# Designing a minibinder against a Xanthomonadales biotin–protein ligase

The target is a biotin–protein ligase from Xanthomonadales, possibly a single domain of it.

Target sequence: MHGEYKMPGGKLIVIDLDVHGDRLAGVQLSGDFFLEPDDALNTINRTLTGQPAAADQADIAAALHAALGPEVTMYGISPDAIAVAVQRALRGEPAA

Starting binder, 75 residues: GPPYVLRFEDENGNVIANFPYDDDEDDLALSAFIYRKALERARRYMARNPDPSPELLEAYRRAREKYEELLRRLQ

Folding the sequences together gives this model.
């Protein structure tokens, strides 16, 4: 499954994922944003993997906020914007 | 999906550099800022490590070209 979102004034977010047993699986975040520390990307992927497929945008954003600690800085994206991209992937946005 | 960031790691898995691979240039100022941050991270690594891989050097050169292009467009 594939979802994309770009928030106003932000950078492109790309989410690729699967659903196994009603949970998110194999979550991969990509896009032309910048993260500090850079290993925050791995934290985001781990946090989203295993979330319920029925989780709404607010639940996903809250999980990311909780996992990403105050030391993480995002340039061009946010937890809420990532959550939109995840929801778009789950809604089955048109694939090529 | 295709990668939108090129990431380089040392043998311990620490990130030494990362560059936009397929940049969306709708906001030129934000894009230039991100390239500047990526170039700064890579320069810091290379200052400590005088023999970077050819792959890192090519990614750095490409990113520097894009950064300079973005600065010209921001004039």
């Amino acid at each position: 499954m594939h979802g994309e979102y770009k928030m106003p004034g932000g950078k492109l977010i790309v989410i690729d994922l699967d659903v196994h047993g009603d949970r998110l699986a194999g979550v991969q975040l990509s896009g032309d944003f910048f993260l500090e520390p850079d290993d925050a990307l791995n934290t985001i992927n781990r946090t989203l993997t295993g979330q319920p497929a029925a989780a709404d945008q607010a639940d996903i954003a809250a999980a990311l906020h909780a996992a990403l600690g105050p030391e993480v800085t995002m340039y061009g994206i946010s937890p809420d914007a990532i959550a939109v991209a995840v929801q778009r992937a789950l809604r089955g946005e048109p694939a090529a | 999906g295709p990668p939108y960031v090129l990431r380089f790691e040392d043998e311990n898995g620490n990130v030494i550099a990362n560059f936009p691979y397929d940049d969306d240039e709708d906001d030129l100022a934000l894009s230039a800022f991100i390239y500047r941050k990526a170039l700064e991270r890579a320069r810091r690594y290379m200052a400590r490590n005088p023999d970077p891989s050819p792959e890192l050097l090519e990614a750095y050169r490409r990113a520097r070209e894009k950064y300079e292009e973005l600065l010209r467009r921001l004039q």

All structures and binding outcomes here are computed predictions, with no affinity measurement behind them.

## The binder's strands and first helix

The first mutant combines V5S and D27L, and is predicted to impair binding severely. In the starting design, our first incumbent, the binder's V5 on strand 1 only grazes target G31, and its loop residue D27 grazes target G9. The mutant cannot be placed reliably on the target. Such faint contacts explain little, though serine may weaken the binder's own strand.

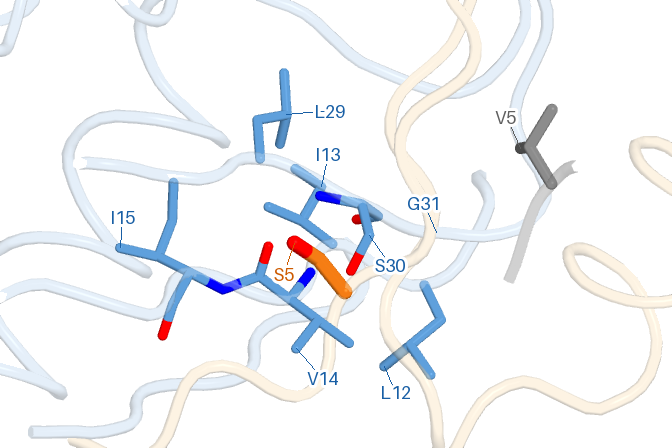
V5S laid onto the incumbent's pose near target V14, S30 and G31, with the old side chain gray, the new one orange and target residues blue. The close-ups each come from a single predicted structure, whose polar contacts are dashed; the description keeps to bonds found in a majority of the models.

N18V with I34Y is far inferior by the score, and yields no dependable pose. The binder's N18, on strand 2, rests against target F34, while I34, on helix 1, nestles among target K11, F33, F34 and Y75. Tyrosine may fit that largely hydrophobic site poorly, but the simultaneous loss of a polar side chain at 18 could also matter.

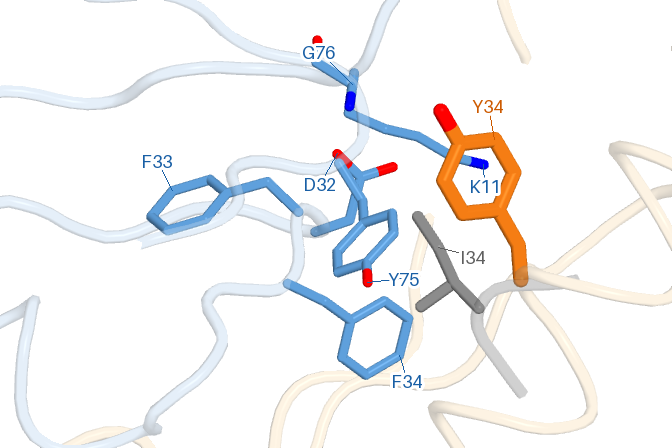
I34Y among target K11, F33, F34 and Y75.

Pairing V5Y with K37L is predicted to be very damaging. Binder K37, on helix 1, lies against target F34 and forms a salt bridge with target E36. Leucine offers hydrocarbon but no charge, while tyrosine adds bulk beside target G31. Either could be why the binding mode becomes uncertain.

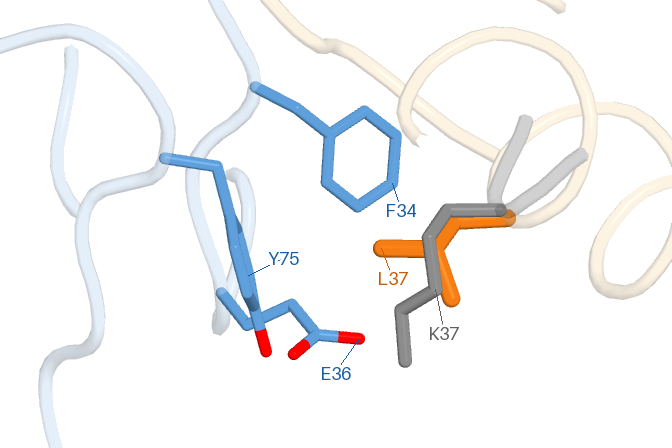
K37L laid onto the incumbent's pose beside target F34, E36 and Y75.

## The acidic loop and other polar groups

Y4F together with D24S is predicted to impair binding. The binder's Y4, on strand 1, covers target L12, V14, S30 and G31. Its loop residue D24 pairs with target K6 and makes backbone hydrogen bonds to target K11 and D32, although it shares the latter's charge. The mutant lacks a hydroxyl at 4 and a charge at 24, and no convincing complex emerges to show which matters.

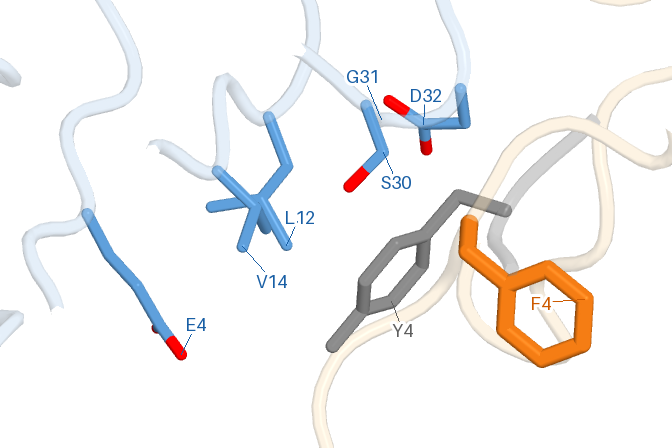
Y4F near target L12, V14, S30 and G31.

By the score, D26E plus R41K is inferior, with an unresolved pose. Binder D26, in the loop, bridges to target K6, and binder R41, on helix 1, lies along target F34 and bridges to D38. Both mutations preserve charge, which suggests that reach or hydrogen-bond geometry also counts at one or both positions.

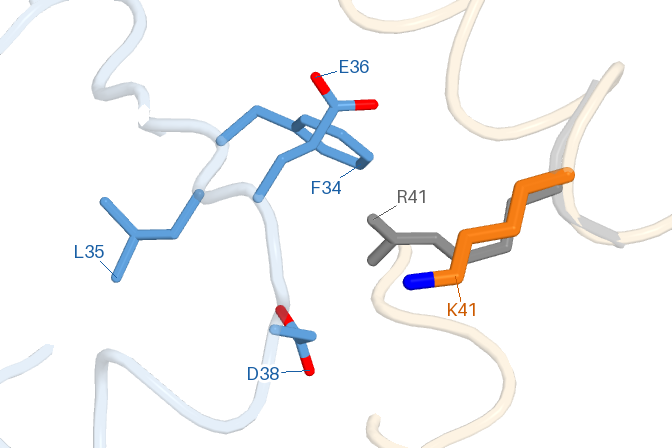
R41K laid onto the incumbent's pose near target F34 and D38.

The mutant carrying D24Y and D26A is predicted to be strongly damaging. Both binder aspartates form salt bridges with target K6, and neither replacement can. The model finds no trustworthy arrangement, plausibly because the loop has lost much of its attraction to that lysine. The starting design remains the incumbent.

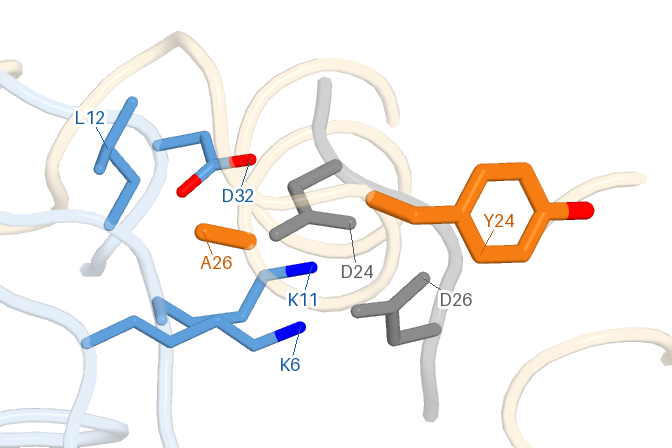
D24Y and D26A laid onto the incumbent's pose near target K6, K11 and D32.

## The second strand and the neighboring helix face

A17L with P20R is predicted to improve binding greatly. Both sit on the binder's strand 2, where A17 has no steady contact and P20 only brushes target D32. Now L17 reaches target F34, while R20 lies over target V14, S30 and G31, hydrogen-bonds to S30 and forms a salt bridge with D16. R20 also makes a backbone-to-backbone hydrogen bond with target G31.

Proline lacks a backbone NH, so replacing it may help this strand pair with the target's, though the two mutations share the credit. The pose shifts too: binder R7 and N14 gain hydrogen bonds to target Q28 and N42 respectively, and binder Y4 leaves target L12, V14 and G31. This mutant becomes the incumbent.

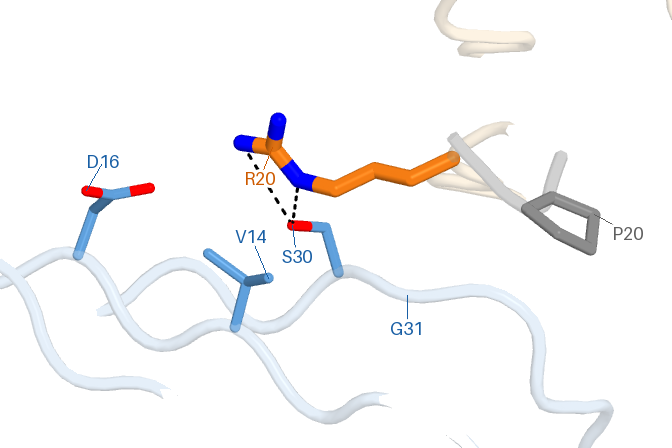
P20R with the old binder laid onto the new pose, beside target V14, D16, S30 and G31.

Adding D27E and I34W gives a mutant that is far inferior by the score and has no settled pose. Binder D27 makes only glancing contact with target K11, whereas I34 still sits among target K11, F33, F34 and Y75. Tryptophan is the likelier culprit: like tyrosine earlier, it puts a broad ring where a compact, branched side chain fits.

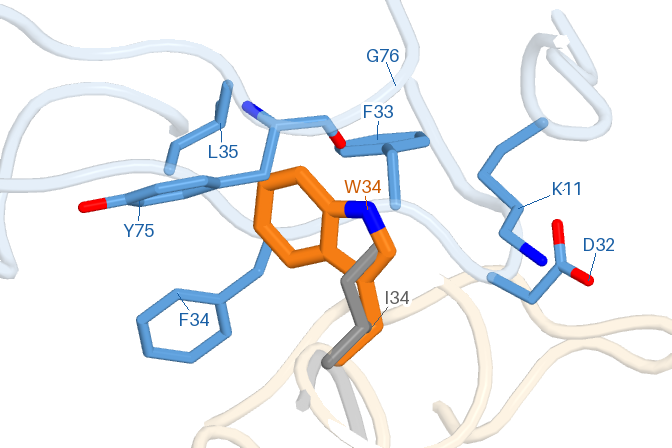
I34W laid onto the incumbent's pose among target K11, F33, F34 and Y75.

F19R and F33M together are predicted to impair binding markedly. On the binder's strand 2, R19 keeps the phenylalanine's contact with target D32 and adds a hydrogen bond to the backbone of target F33. On helix 1, M33 still touches target Y75, which binder K37 now meets as well. However, binder N14 and V15 lose hold of target N42. The two aromatic rings may help maintain the binder's shape.

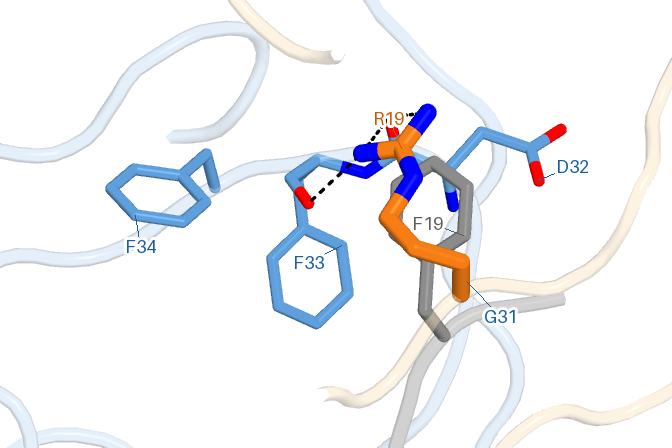
F19R beside target D32 and F33.

The prediction for D22Y with L30Y is heavy damage, with no credible docking. Binder D22 touches target L12 and sits close to the like-charged D32, and binder L30, on helix 1, leans on target K11. Any relief from charge repulsion is evidently insufficient, perhaps because the new rings crowd this end of the interface.

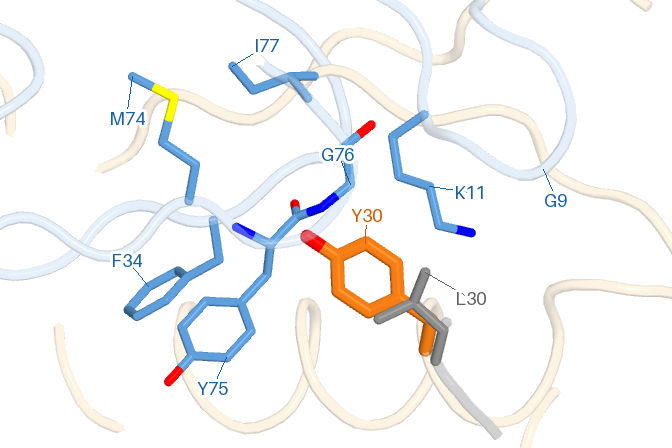
L30Y laid onto the incumbent's pose near target G9, K11 and Y75.

N14E plus F19Y is much inferior by the score. The binder's E14, in a loop, keeps the hydrogen bond to target N42 and gains a salt bridge with target R46. Binder Y19 still meets target D32, and R20 gains a backbone bond to it. Against this, binder V15 loses target N42, and D22 loses target L12 and D32. These exchanges do not readily explain so large a drop.

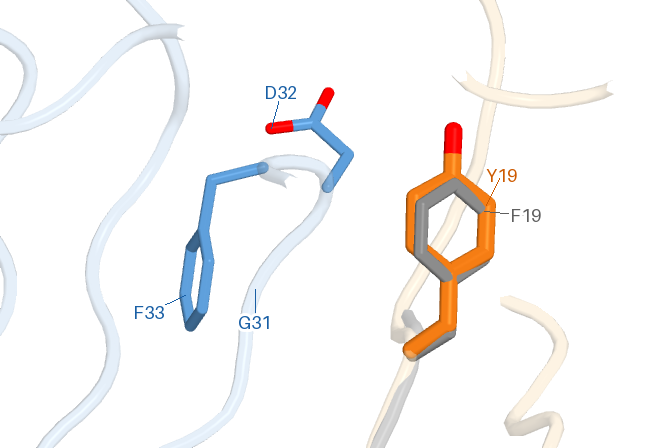
F19Y next to target G31, D32 and F33.

Combining F19K with R41E is predicted to be highly damaging, and leaves the pose in doubt. The incumbent's R41 contacts target F34, hydrogen-bonds to the backbone of L35 and pairs with D38. Glutamate cannot donate that hydrogen bond and would be expected to repel D38. Meanwhile, lysine removes the binder's ring beside target D32, so the blame cannot be divided.

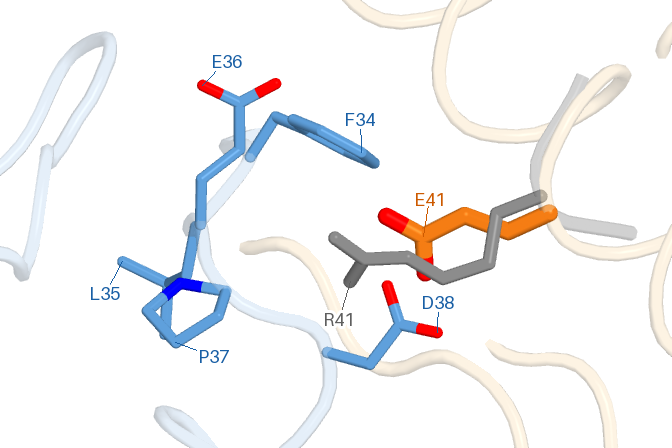
R41E laid onto the incumbent's pose near target F34, L35 and D38.

N18K with K37E is predicted to impair binding sharply. In the incumbent, binder N18 hydrogen-bonds to the backbone of target L29, touches S30 and pairs backbone to backbone with G31. Lysine may be too long for that setting, and glutamate at 37 would face target E36 with a like charge. No reliable complex is found.

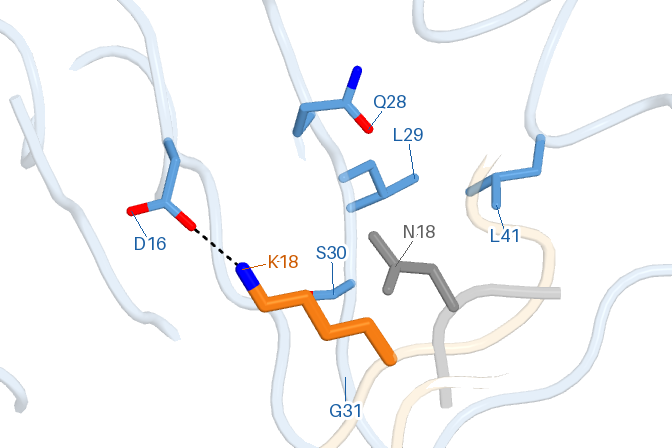
N18K near target L29, S30 and G31.

R20E and K37R make a mutant that ranks far inferior by the score. Binder R37 reproduces the lysine's contacts with target F34 and E36. Binder E20, by contrast, only skims target S30, G31 and D32, losing the arginine's salt bridge and hydrogen bonds, and binder R7 lets go of target Q28. This points to position 20, where an acid is probably unwelcome between the target's D16 and D32.

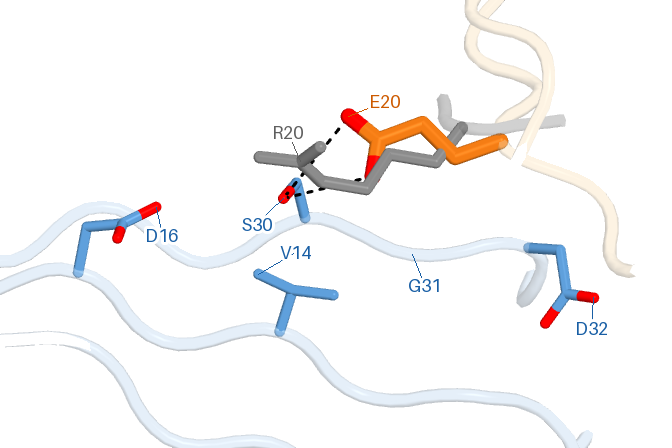
R20E near target V14, D16, S30, G31 and D32.

## Around target F34 and D38

R36A with A38V, both on the binder's helix 1, is superior by the score. Position 36 has no steady target contact before or after. Valine at 38 retains alanine's contact with target F34, and its extra carbons may fit the ring more snugly, although neither mutation is tested alone.

Elsewhere, binder R20 gains a backbone hydrogen bond with target D32 but gives up the D16 salt bridge, so that bridge appears dispensable. Binder D22 also moves away from target L12 and the like-charged D32. This mutant is the new incumbent, carrying A17L and P20R forward.

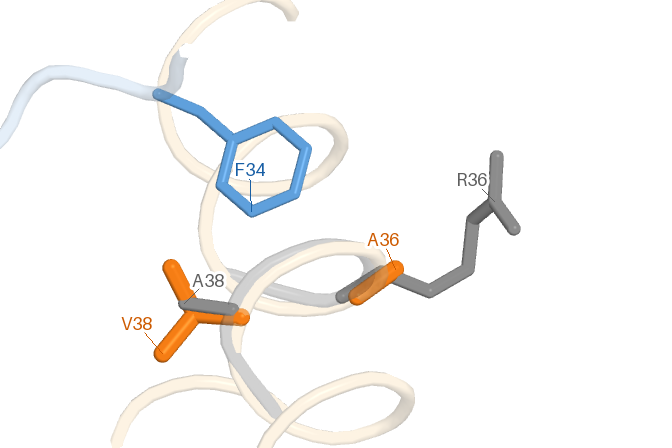
A38V and R36A, shown with target F34.

L30A together with I34A is predicted to damage binding badly. Binder A30 hardly reaches target K11, and A34 trades the whole cluster of target K11, F33, F34 and Y75 for a faint touch on D32. Binder L17 loses target F34 too. Alongside the aromatic mutants, this suggests that these positions suit medium-sized aliphatic side chains.

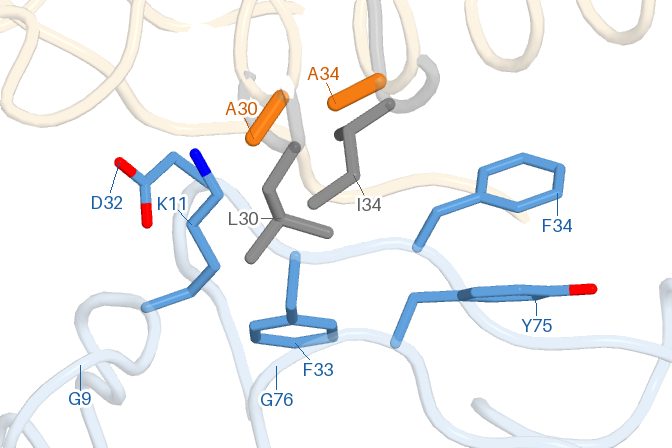
I34A and L30A near target K11, D32, F33, F34 and Y75.

By the score, L17Y plus E55K is greatly inferior. Binder Y17 stays against target F34 and adds a hydrogen bond to the backbone of target F33, while position 55, on helix 2, has no steady target contact in either form. Binder D24 gains a salt bridge with target K6, but N14 and V15 lose packing against target N42, and binder I16 loses target D38. The larger ring may displace that stretch of the binder, though E55K could act indirectly.

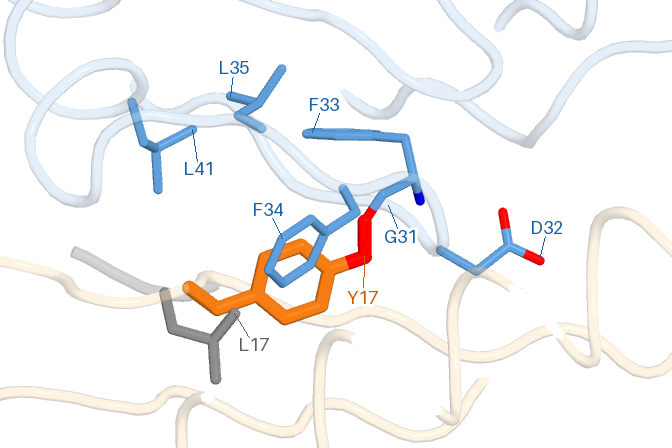
L17Y beside target F33 and F34.

Y45F with L56Q is predicted to be tolerated, scoring about level with the incumbent. On the binder's helix 1, F45 replaces tyrosine's hydrogen bond to target D38 with simple packing. Position 56, on helix 2, makes no steady target contact either way, and binder L17 slips off target F34. The hydroxyl at 45 seems nonessential, and the incumbent stays.

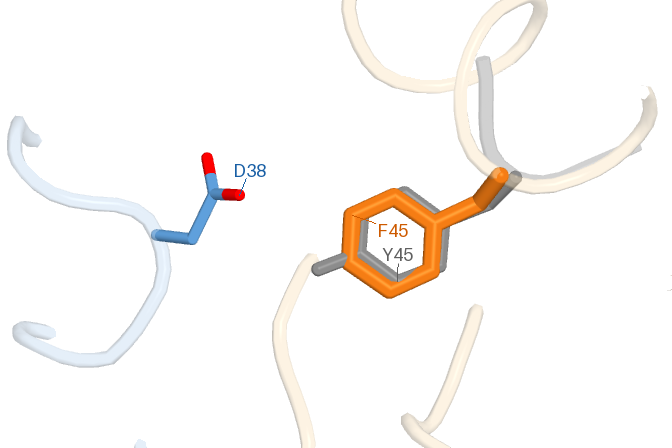
Y45F beside target D38.

## The interface as a whole

The best design carries A17L, P20R, R36A and A38V. It is far superior to the start by the score, and its interface is predicted with confidence.

Final sequence: GPPYVLRFEDENGNVILNFRYDDDEDDLALSAFIYAKVLERARRYMARNPDPSPELLEAYRRAREKYEELLRRLQ

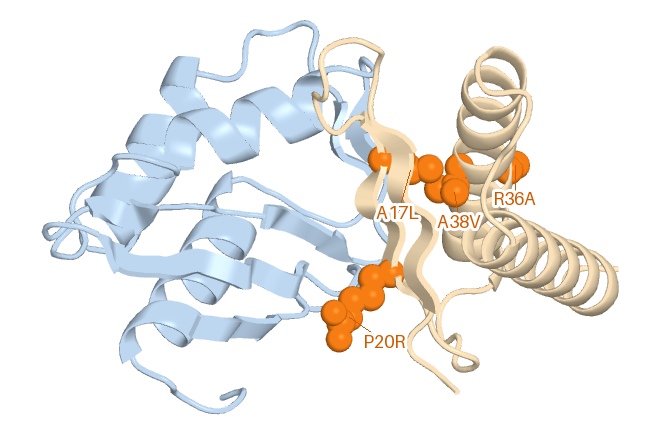
The whole final complex, with the target pale blue, the binder pale orange and side chains that differ from the start as orange spheres.

Because every mutant changes two positions, preferences at single residues remain inferences. The predictions favor a binder strand that pairs with the target's backbone around G31 and D32. On that strand they favor leucine at 17 against target F34, asparagine at 18 to reach the backbone of target L29, and arginine at 20 rather than proline or glutamate. Phenylalanine is preferred at 19, since mutants with arginine, lysine or tyrosine there all score much worse.

On helix 1, the predictions favor moderate hydrophobic bulk: binder L30 against target K11, I34 among target K11, F33, F34 and Y75, and V38 against target F34. Binder F33 covers target Y75. Around this patch, they favor complementary charges, with binder K37 facing target E36, R41 and R44 facing target D38, and the loop's E25 and D26 facing target K11 and K6 respectively.

The modelled results argue against aromatic rings or alanine at binder positions 30 and 34, tyrosine at 17, acids at 20, 37 and 41, and stripping the acidic loop of its charge. They also warn against trusting a new hydrogen bond or salt bridge by itself: several mutants gain one, lose packing elsewhere and are predicted to bind far less well.